A binder for this site on the VapC family toxin of Ectothiorhodospiraceae, part of a type II toxin-antitoxin system, must satisfy two chemistries at once. The helices and loops of the surface place leucines, valines and phenylalanines beside charged groups, so covering the nonpolar atoms risks stripping water from polar ones that then need new partners. Every structure and every change in binding described here comes from computation, not measurement.

The target sequence is: MSSARRVYLDTGVLISAFRGEDELANRALEVLDDPDVCLVLSEYVRLEVLPKPIFHKNLSEERFLQEVIGVSECIESTREIRDQAFTLACTYYLNTIDALHVSAAIAAKVDEIITLENSTKPMCNVREIVVRSLRDAG

The starting nanobody, the first incumbent, is: QVQLVESGGGLVQPGGSLRLSCAASRSRFFLYDVGWYRQAPGKERESVASHSFDGIINYADSVKGRFTISRDNAKNTVYLQMNSLKPEDTAVYYCTTSFPFRSELSWGQGTQVTVSS

In silico complex, binder last:
Amino acid sequence: MSSARRVYLDTGVLISAFRGEDELANRALEVLDDPDVCLVLSEYVRLEVLPKPIFHKNLSEERFLQEVIGVSECIESTREIRDQAFTLACTYYLNTIDALHVSAAIAAKVDEIITLENSTKPMCNVREIVVRSLRDAG
Amino acid sequence: QVQLVESGGGLVQPGGSLRLSCAASRSRFFLYDVGWYRQAPGKERESVASHSFDGIINYADSVKGRFTISRDNAKNTVYLQMNSLKPEDTAVYYCTTSFPFRSELSWGQGTQVTVSS
């Protein structure tokens, strides 16, 4: 069994770590640099973050994101994940992409989801898995 | 906090060679830009060489053709091969890392290179 904490990253965390210059960006970087963290992402994260730099030919941004994805466990989209995302969206009133992220994280059995969403957002009310907002002090 | 430990410095005659090494404690070293700076007595620190995470290499004009930066991501190590050394290369050499697209650098303790007859 891995001794490292398995953490699913919301796309906002990746984008903030890459482009941000504020305290939230520093917290996002600390997660990416943490030796005790095993990064978990999904095809949904990949779809959310890669098209823009590819379309605009931002080769450094594309390479950075592909390197992070490449060292991460990347959860494939499955019928089961999509069906559970629907149930989660109905239960918690999640938007489409948040429901897919939560469902993928549950399927991967991660220790927590880390997000930049305000802790009052519906994603942070999900009870099936720990969701931690970097906007919180702890 | 990251730790950067340089080695390989020393005293060498003009025209000689040295190879500097820097071991980094970065857990995801391959995501970082790395580089070498140097500071001669009484002067400001200056960039010598840089190696981006995605393979872009730059050199100061004063060292082009004589110095080669390289990295070994499996060993979390960056190197500076210094050939055809001149007295003006005498300086403390510092290893650096930064997260890509950030201006803030992490610094090693430095290693002394002295080029003298």
């Amino acid at each position: 069994m891995s001794s490292a904490r398995r953490v699913y990253l919301d796309t906002g965390v990746l984008i903030s770590a890459f482009r941000g210059e504020d305290e939230l960006a520093n917290r996002a970087l600390e997660v990416l640099d943490d030796p005790d963290v095993c990064l978990v992402l999904s095809e949904y994260v990949r779809l959310e973050v890669l098209p823009k730099p590819i379309f605009h030919k931002n080769l450094s941004e594309e390479r950075f994101l592909q390197e992070v994805i490449g060292v991460s466990e990347c959860i494939e989209s499955t019928r089961e994940i999509r069906d559970q995302a629907f149930t989660l969206a109905c239960t918690y009133y999640l938007n489409t992409i948040d429901a897919l992220h939560v469902s993928a994280a549950i399927a991967a059995k991660v220790d927590e989801i880390i997000t930049l969403e305000n802790s009052t957002k519906p994603m942070c009310n999900v009870r099936e898995i720990v969701v931690r907002s970097l906007r919180d002090a702890g | 906090q990251v730790q950067l430990v340089e080695s390989g410095g020393g005293l060498v005659q003009p025209g000689g060679s040295l190879r500097l090494s820097c071991a980094a404690s970065r857990s995801r070293f391959f995501l970082y830009d790395v580089g070498w700076y140097r500071q001669a007595p009484g002067k400001e620190r200056e960039s010598v060489a840089s190696h981006s995470f995605d393979g872009i290499i730059n050199y100061a004009d004063s060292v082009k053709g004589r110095f080669t930066i390289s990295r070994d991501n499996a060993k979390n190590t960056v190197y500076l091969q210094m050939n055809s050394l001149k007295p003006e290369d005498t300086a403390v050499y510092y290893c650096t890392t930064s997260f890509p697209f950030r201006s803030e650098l992490s610094w090693g303790q430095g290693t002394q290179v002295t080029v003298s007859s």

Residues are numbered sequentially along each chain, without an antibody numbering scheme, and all changes are made in the binder.

The mutant F30Q, in CDR1, is superior by the score and becomes the incumbent. The phenylalanine lay against target E67 and V71, whereas glutamine keeps only V71, and binder D54 loses a hydrogen bond to target S60. An amide may sit more comfortably than a ring near a carboxylate, but the contacts do not explain the gain.

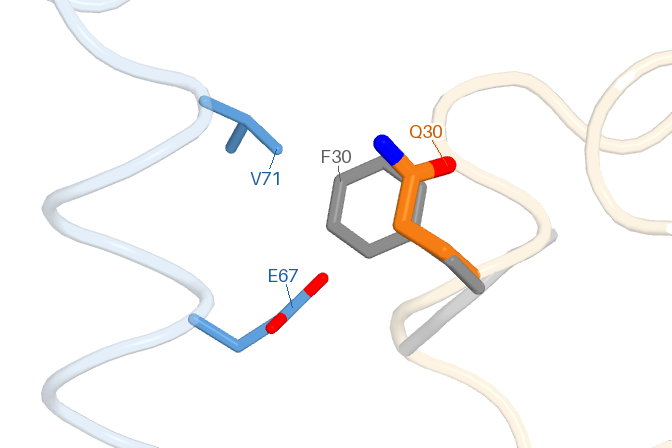
F30Q beside target E67 and V71, with the old side chain in gray, the new one in orange and target residues in blue. In every panel, a dashed line is a polar contact in that particular model; the discussion ignores those that don't recur across predictions.

R102T, in CDR3, underperforms in silico and is set aside. Arginine donates hydrogen bonds to target N26 and the backbone of A17. Threonine, apparently too short to reach either, only grazes target L29.

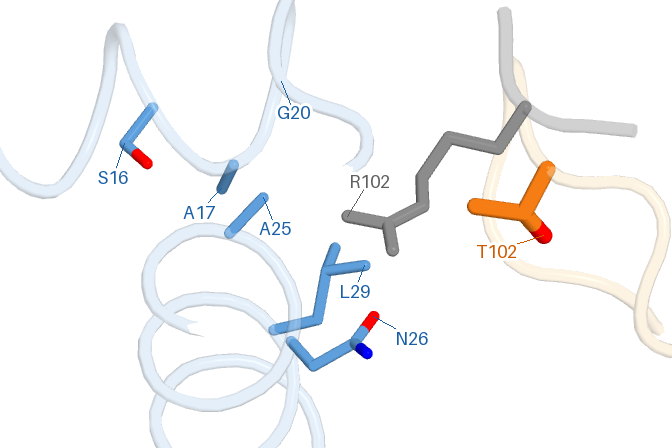
R102T with target A17, G20, N26 and L29.

R102Y is less likely to bind, by the model, and the arginine stays. Tyrosine hydrogen-bonds to the backbone of target A17 and G20 and rests on G20, E21 and L29, but misses N26. Added contact area evidently does not make up for the guanidinium group, with its charge and several donors.

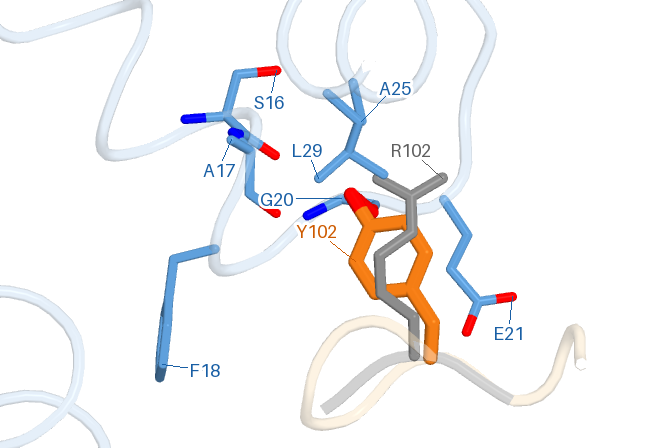
R102Y with target A17, G20, E21 and L29.

Combining R26Y in CDR1 with R102T brings a large predicted loss, and neither is kept. Binder R26 forms a salt bridge with target D33, which tyrosine scarcely reaches, while T102 finds no lasting contact. Since R102T alone costs less, the broken bridge probably adds to the damage.

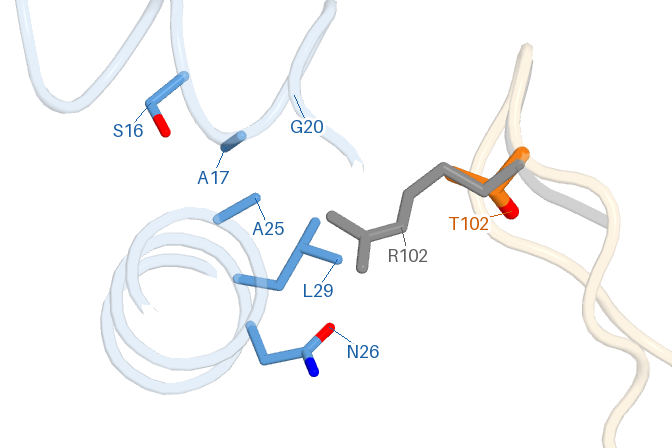
R102T, from the mutant that also carries R26Y, with target A17, N26 and L29.

R26S is inferior by the score and is dropped. Serine still hydrogen-bonds to target D33, but a neutral hydroxyl seems a poor substitute for an ion pair in this incumbent.

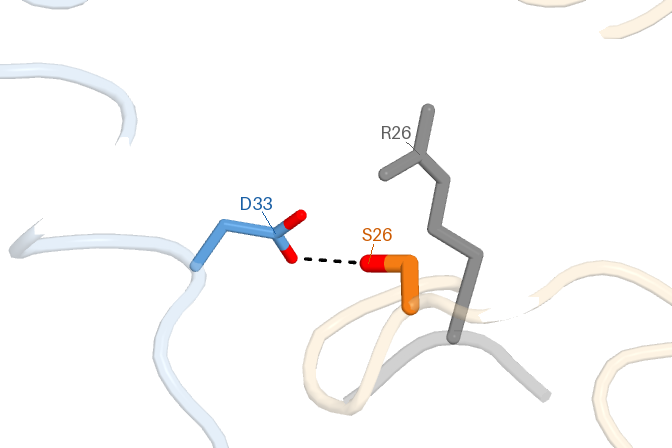
R26S with target D33.

D54Q in CDR2 and R102L are together predicted to be very harmful, so the incumbent stands. Binder D54 makes a salt bridge with target R63, whereas glutamine only brushes R63 and S60. Leucine trades the hydrogen bonds of R102 for contact with target L29 and D33. Binder R28 gains target V71, and binder F99 leaves target F64. Two polar attachments vanish at once, and their separate costs cannot be told.

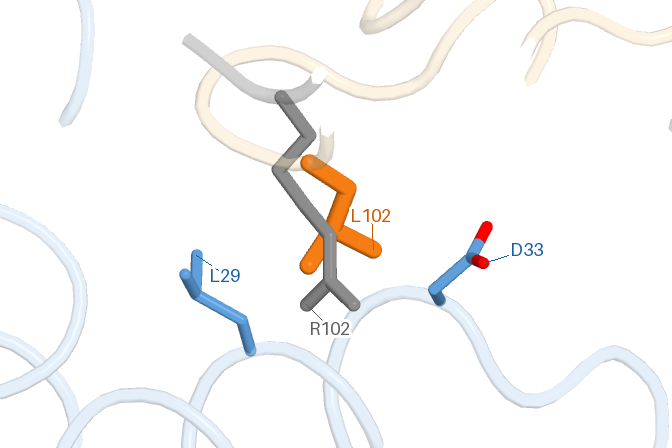
R102L with target L29 and D33, the old binder laid onto the new pose.

The mutant with F53L in CDR2 and F101Y in CDR3 underperforms in silico and goes no further. Leucine retains target R63 and F64 and adds E67. Tyrosine retains target F18 and S60 and hydrogen-bonds to the latter, but gives up F64, while binder R102 loses target N26. Weaker aromatic packing is a plausible cause, although neither change is isolated.

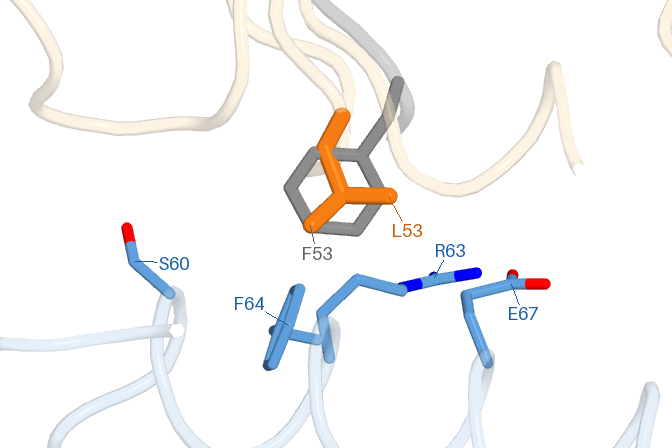
F53L with target S60, R63, F64 and E67.

S27T in CDR1 with F99L in CDR3 yields a predicted gain, and both enter the incumbent. Serine lay against target P35, whereas threonine hydrogen-bonds to target D33. Leucine keeps target L29 and F64 but releases L32. Binder R28 now also touches D33 and bonds to it through the backbone, while binder R26 loses its salt bridge. CDR1 may be better seated around the aspartate, but the credit belongs to the pair.

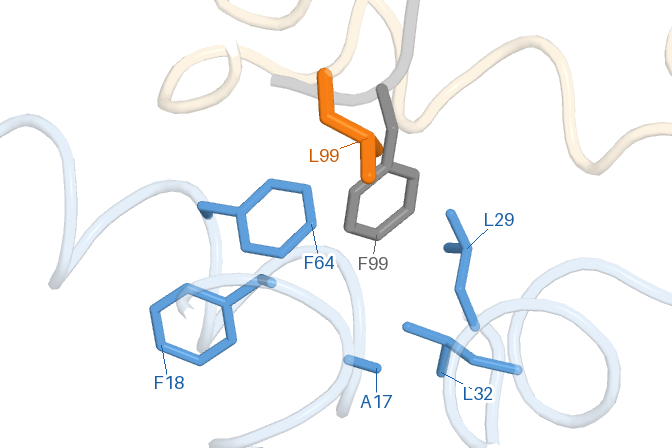
F99L with target L29, L32 and F64.

Y32R, in CDR1, is more likely to bind, by the model, and is carried forward. Tyrosine touched and hydrogen-bonded to target D33, and arginine forms a salt bridge with it, plausibly restoring the charge pairing that R26 gave up. Nearby contacts shift too: binder R28 exchanges target P35 for V71, L31 exchanges target F64 for L32, L99 gains target D33, and R102 loses target N26.

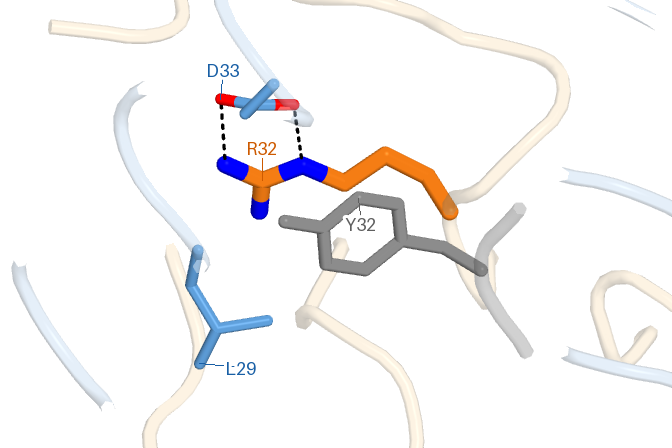
Y32R with target L29 and D33.

R26G is predicted to be harmless but no real help, and is not adopted. By now this arginine only skims target D33 and P35, and glycine skims P35. Elsewhere, binder P100 gains target L29, R102 regains target N26, and F53 leaves target R63. The contrast with R26S suggests that the arginine matters only while it supplies the salt bridge.

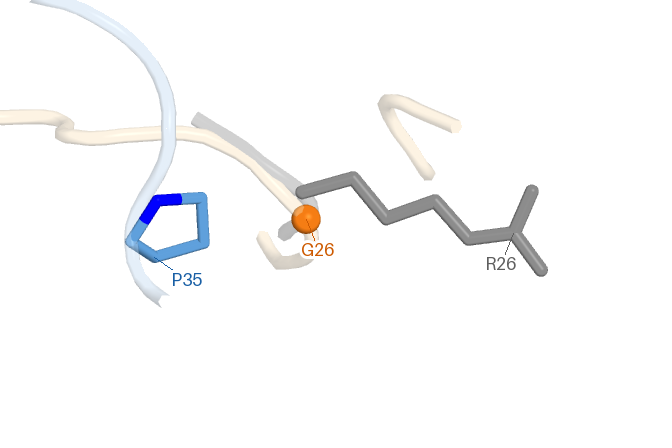
R26G with target P35.

R26G together with L99K outperforms the incumbent in silico and replaces it. Position 26 remains marginal, and lysine keeps the leucine's contact with target D33 while leaving L29. Binder R102 recovers target N26, R28 loses one backbone bond to D33, and F53 leaves target R63. Because R26G alone is neutral, the lysine is the likely source of the gain. Its charge should suit the acidic neighbourhood, although no salt bridge appears.

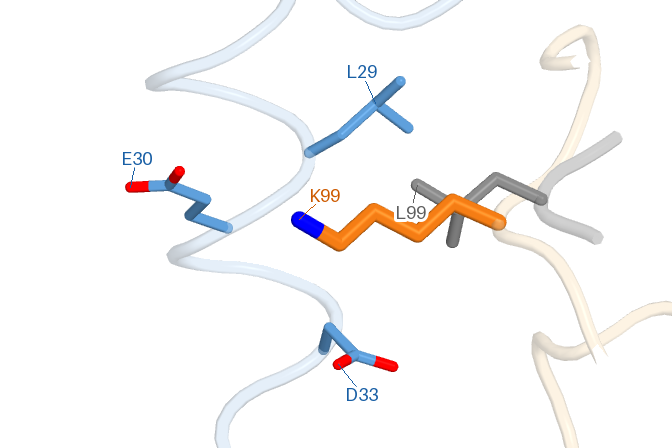
L99K with target L29, E30 and D33.

R28F with L31E, both in CDR1, is far inferior by the score and is discarded. In the incumbent, R28 hydrogen-bonds to the backbone of target L32, D33, D34 and V37 and lies against D33, L39 and V71, while binder L31 nestles among target L32, E67, V68 and V71. The model cannot place the mutant reliably. A ring offers no donors, and glutamate would bring negative charge into a nonpolar patch beside E67, so either change could be responsible.

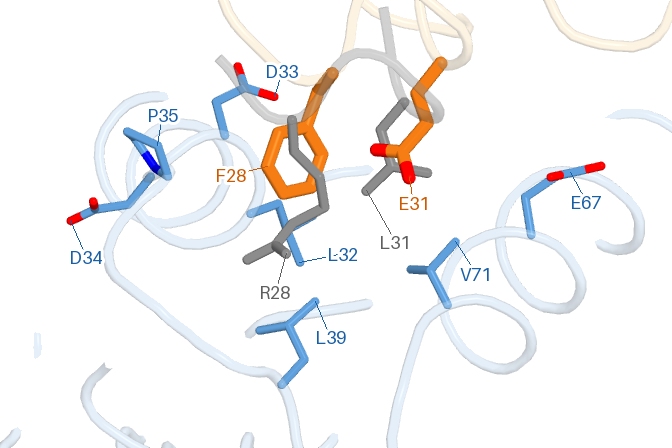
R28F and L31E with target L32, D33, D34, L39, E67 and V71.

T27N produces a large predicted loss, and threonine is retained. Its hydrogen bond to target D33 has no counterpart to inspect, because the mutant's placement is uncertain. Asparagine can also donate hydrogen bonds, so the compact hydroxyl or its effect on loop shape may be what counts.

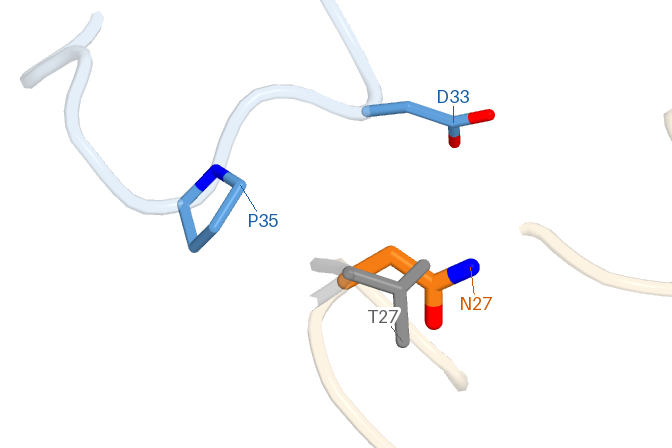
T27N with target D33 and P35.

F101E is predicted to be harmful and is not kept. Phenylalanine spans target F18 and F64, whereas glutamate touches only F18. Binder K99 gains target L29, and R102 loses target N26. A carboxylate presumably suits this aromatic patch poorly, and, as with tyrosine here, the F64 contact disappears.

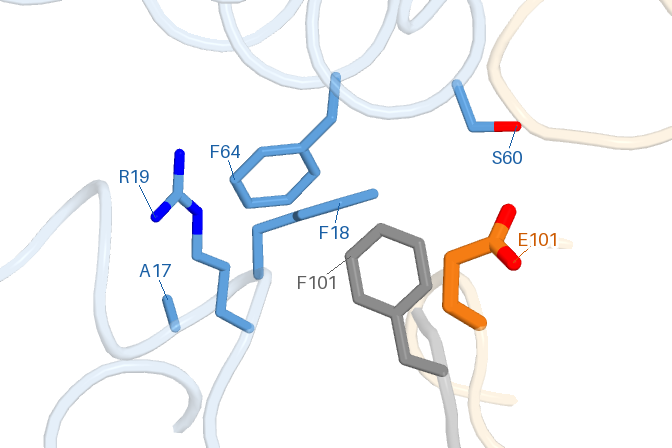
F101E with target F18 and F64.

R28W is much less likely to bind, by the model, and the incumbent is unchanged. The arginine's network along target L32, D33, D34 and V37 gives way to no dependable binding arrangement at all. This single change implicates position 28 directly: like phenylalanine, tryptophan probably cannot imitate a slender chain ending in several donors.

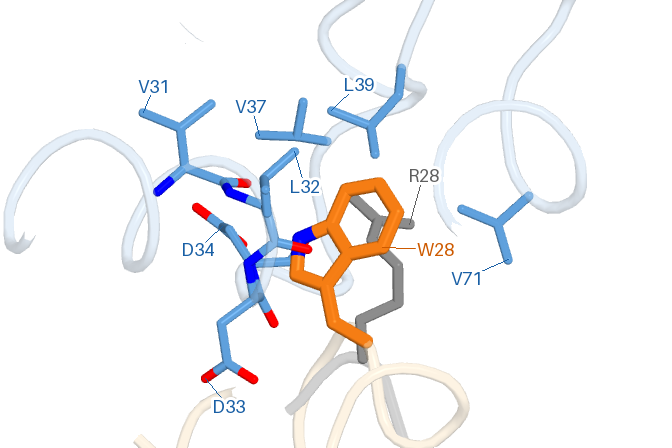
R28W with target L32, D33, D34 and V37, the mutant laid onto the earlier design's pose.

L31I is inferior by the score, so leucine remains. Of the four target residues that leucine touches, isoleucine keeps L32 and loses E67, V68 and V71, although binder P100 gains target L29. The isomers are similarly hydrophobic, which points to branching near the backbone as the likely mismatch.

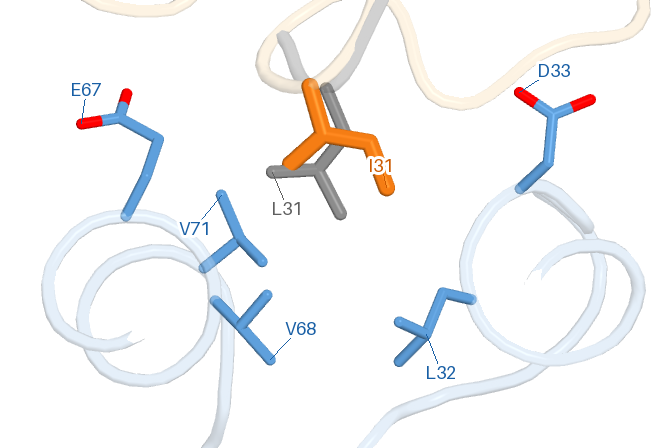
L31I with target L32, E67, V68 and V71.

The best design overall is the incumbent carrying R26G, S27T, F30Q, Y32R and F99K, the last reached by way of leucine. It is far superior to the start by the score, and its interface is modelled with confidence.

Its sequence is: QVQLVESGGGLVQPGGSLRLSCAASGTRFQLRDVGWYRQAPGKERESVASHSFDGIINYADSVKGRFTISRDNAKNTVYLQMNSLKPEDTAVYYCTTSKPFRSELSWGQGTQVTVSS

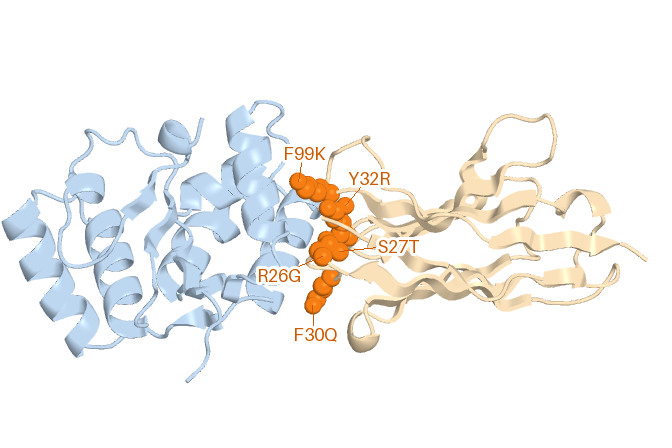
The final complex, with the target in pale blue, the binder in pale orange and side chains that differ from the start as orange spheres.

The predictions favor a binder anchored by CDR1, with arginine at 28 bonding to the target backbone between L32 and V37. Target D33 is best met by threonine at 27, arginine at 32 and lysine at 99, and once its salt bridge comes from position 32, glycine suffices at 26. The nonpolar patches call for particular shapes: leucine at 31 against target L32, V68 and V71, and phenylalanine at 101 across target F18 and F64. Arginine is preferred at 102, near target N26 and the G20 backbone, and glutamine is preferred to phenylalanine at 30. Binder F53 and D54, facing target F64 and R63, are worth keeping, though each is changed only alongside another position. The predictions count against aromatic rings at 28, asparagine at 27, isoleucine at 31, acidic residues on the nonpolar patches, and the neutral replacements tried at 102.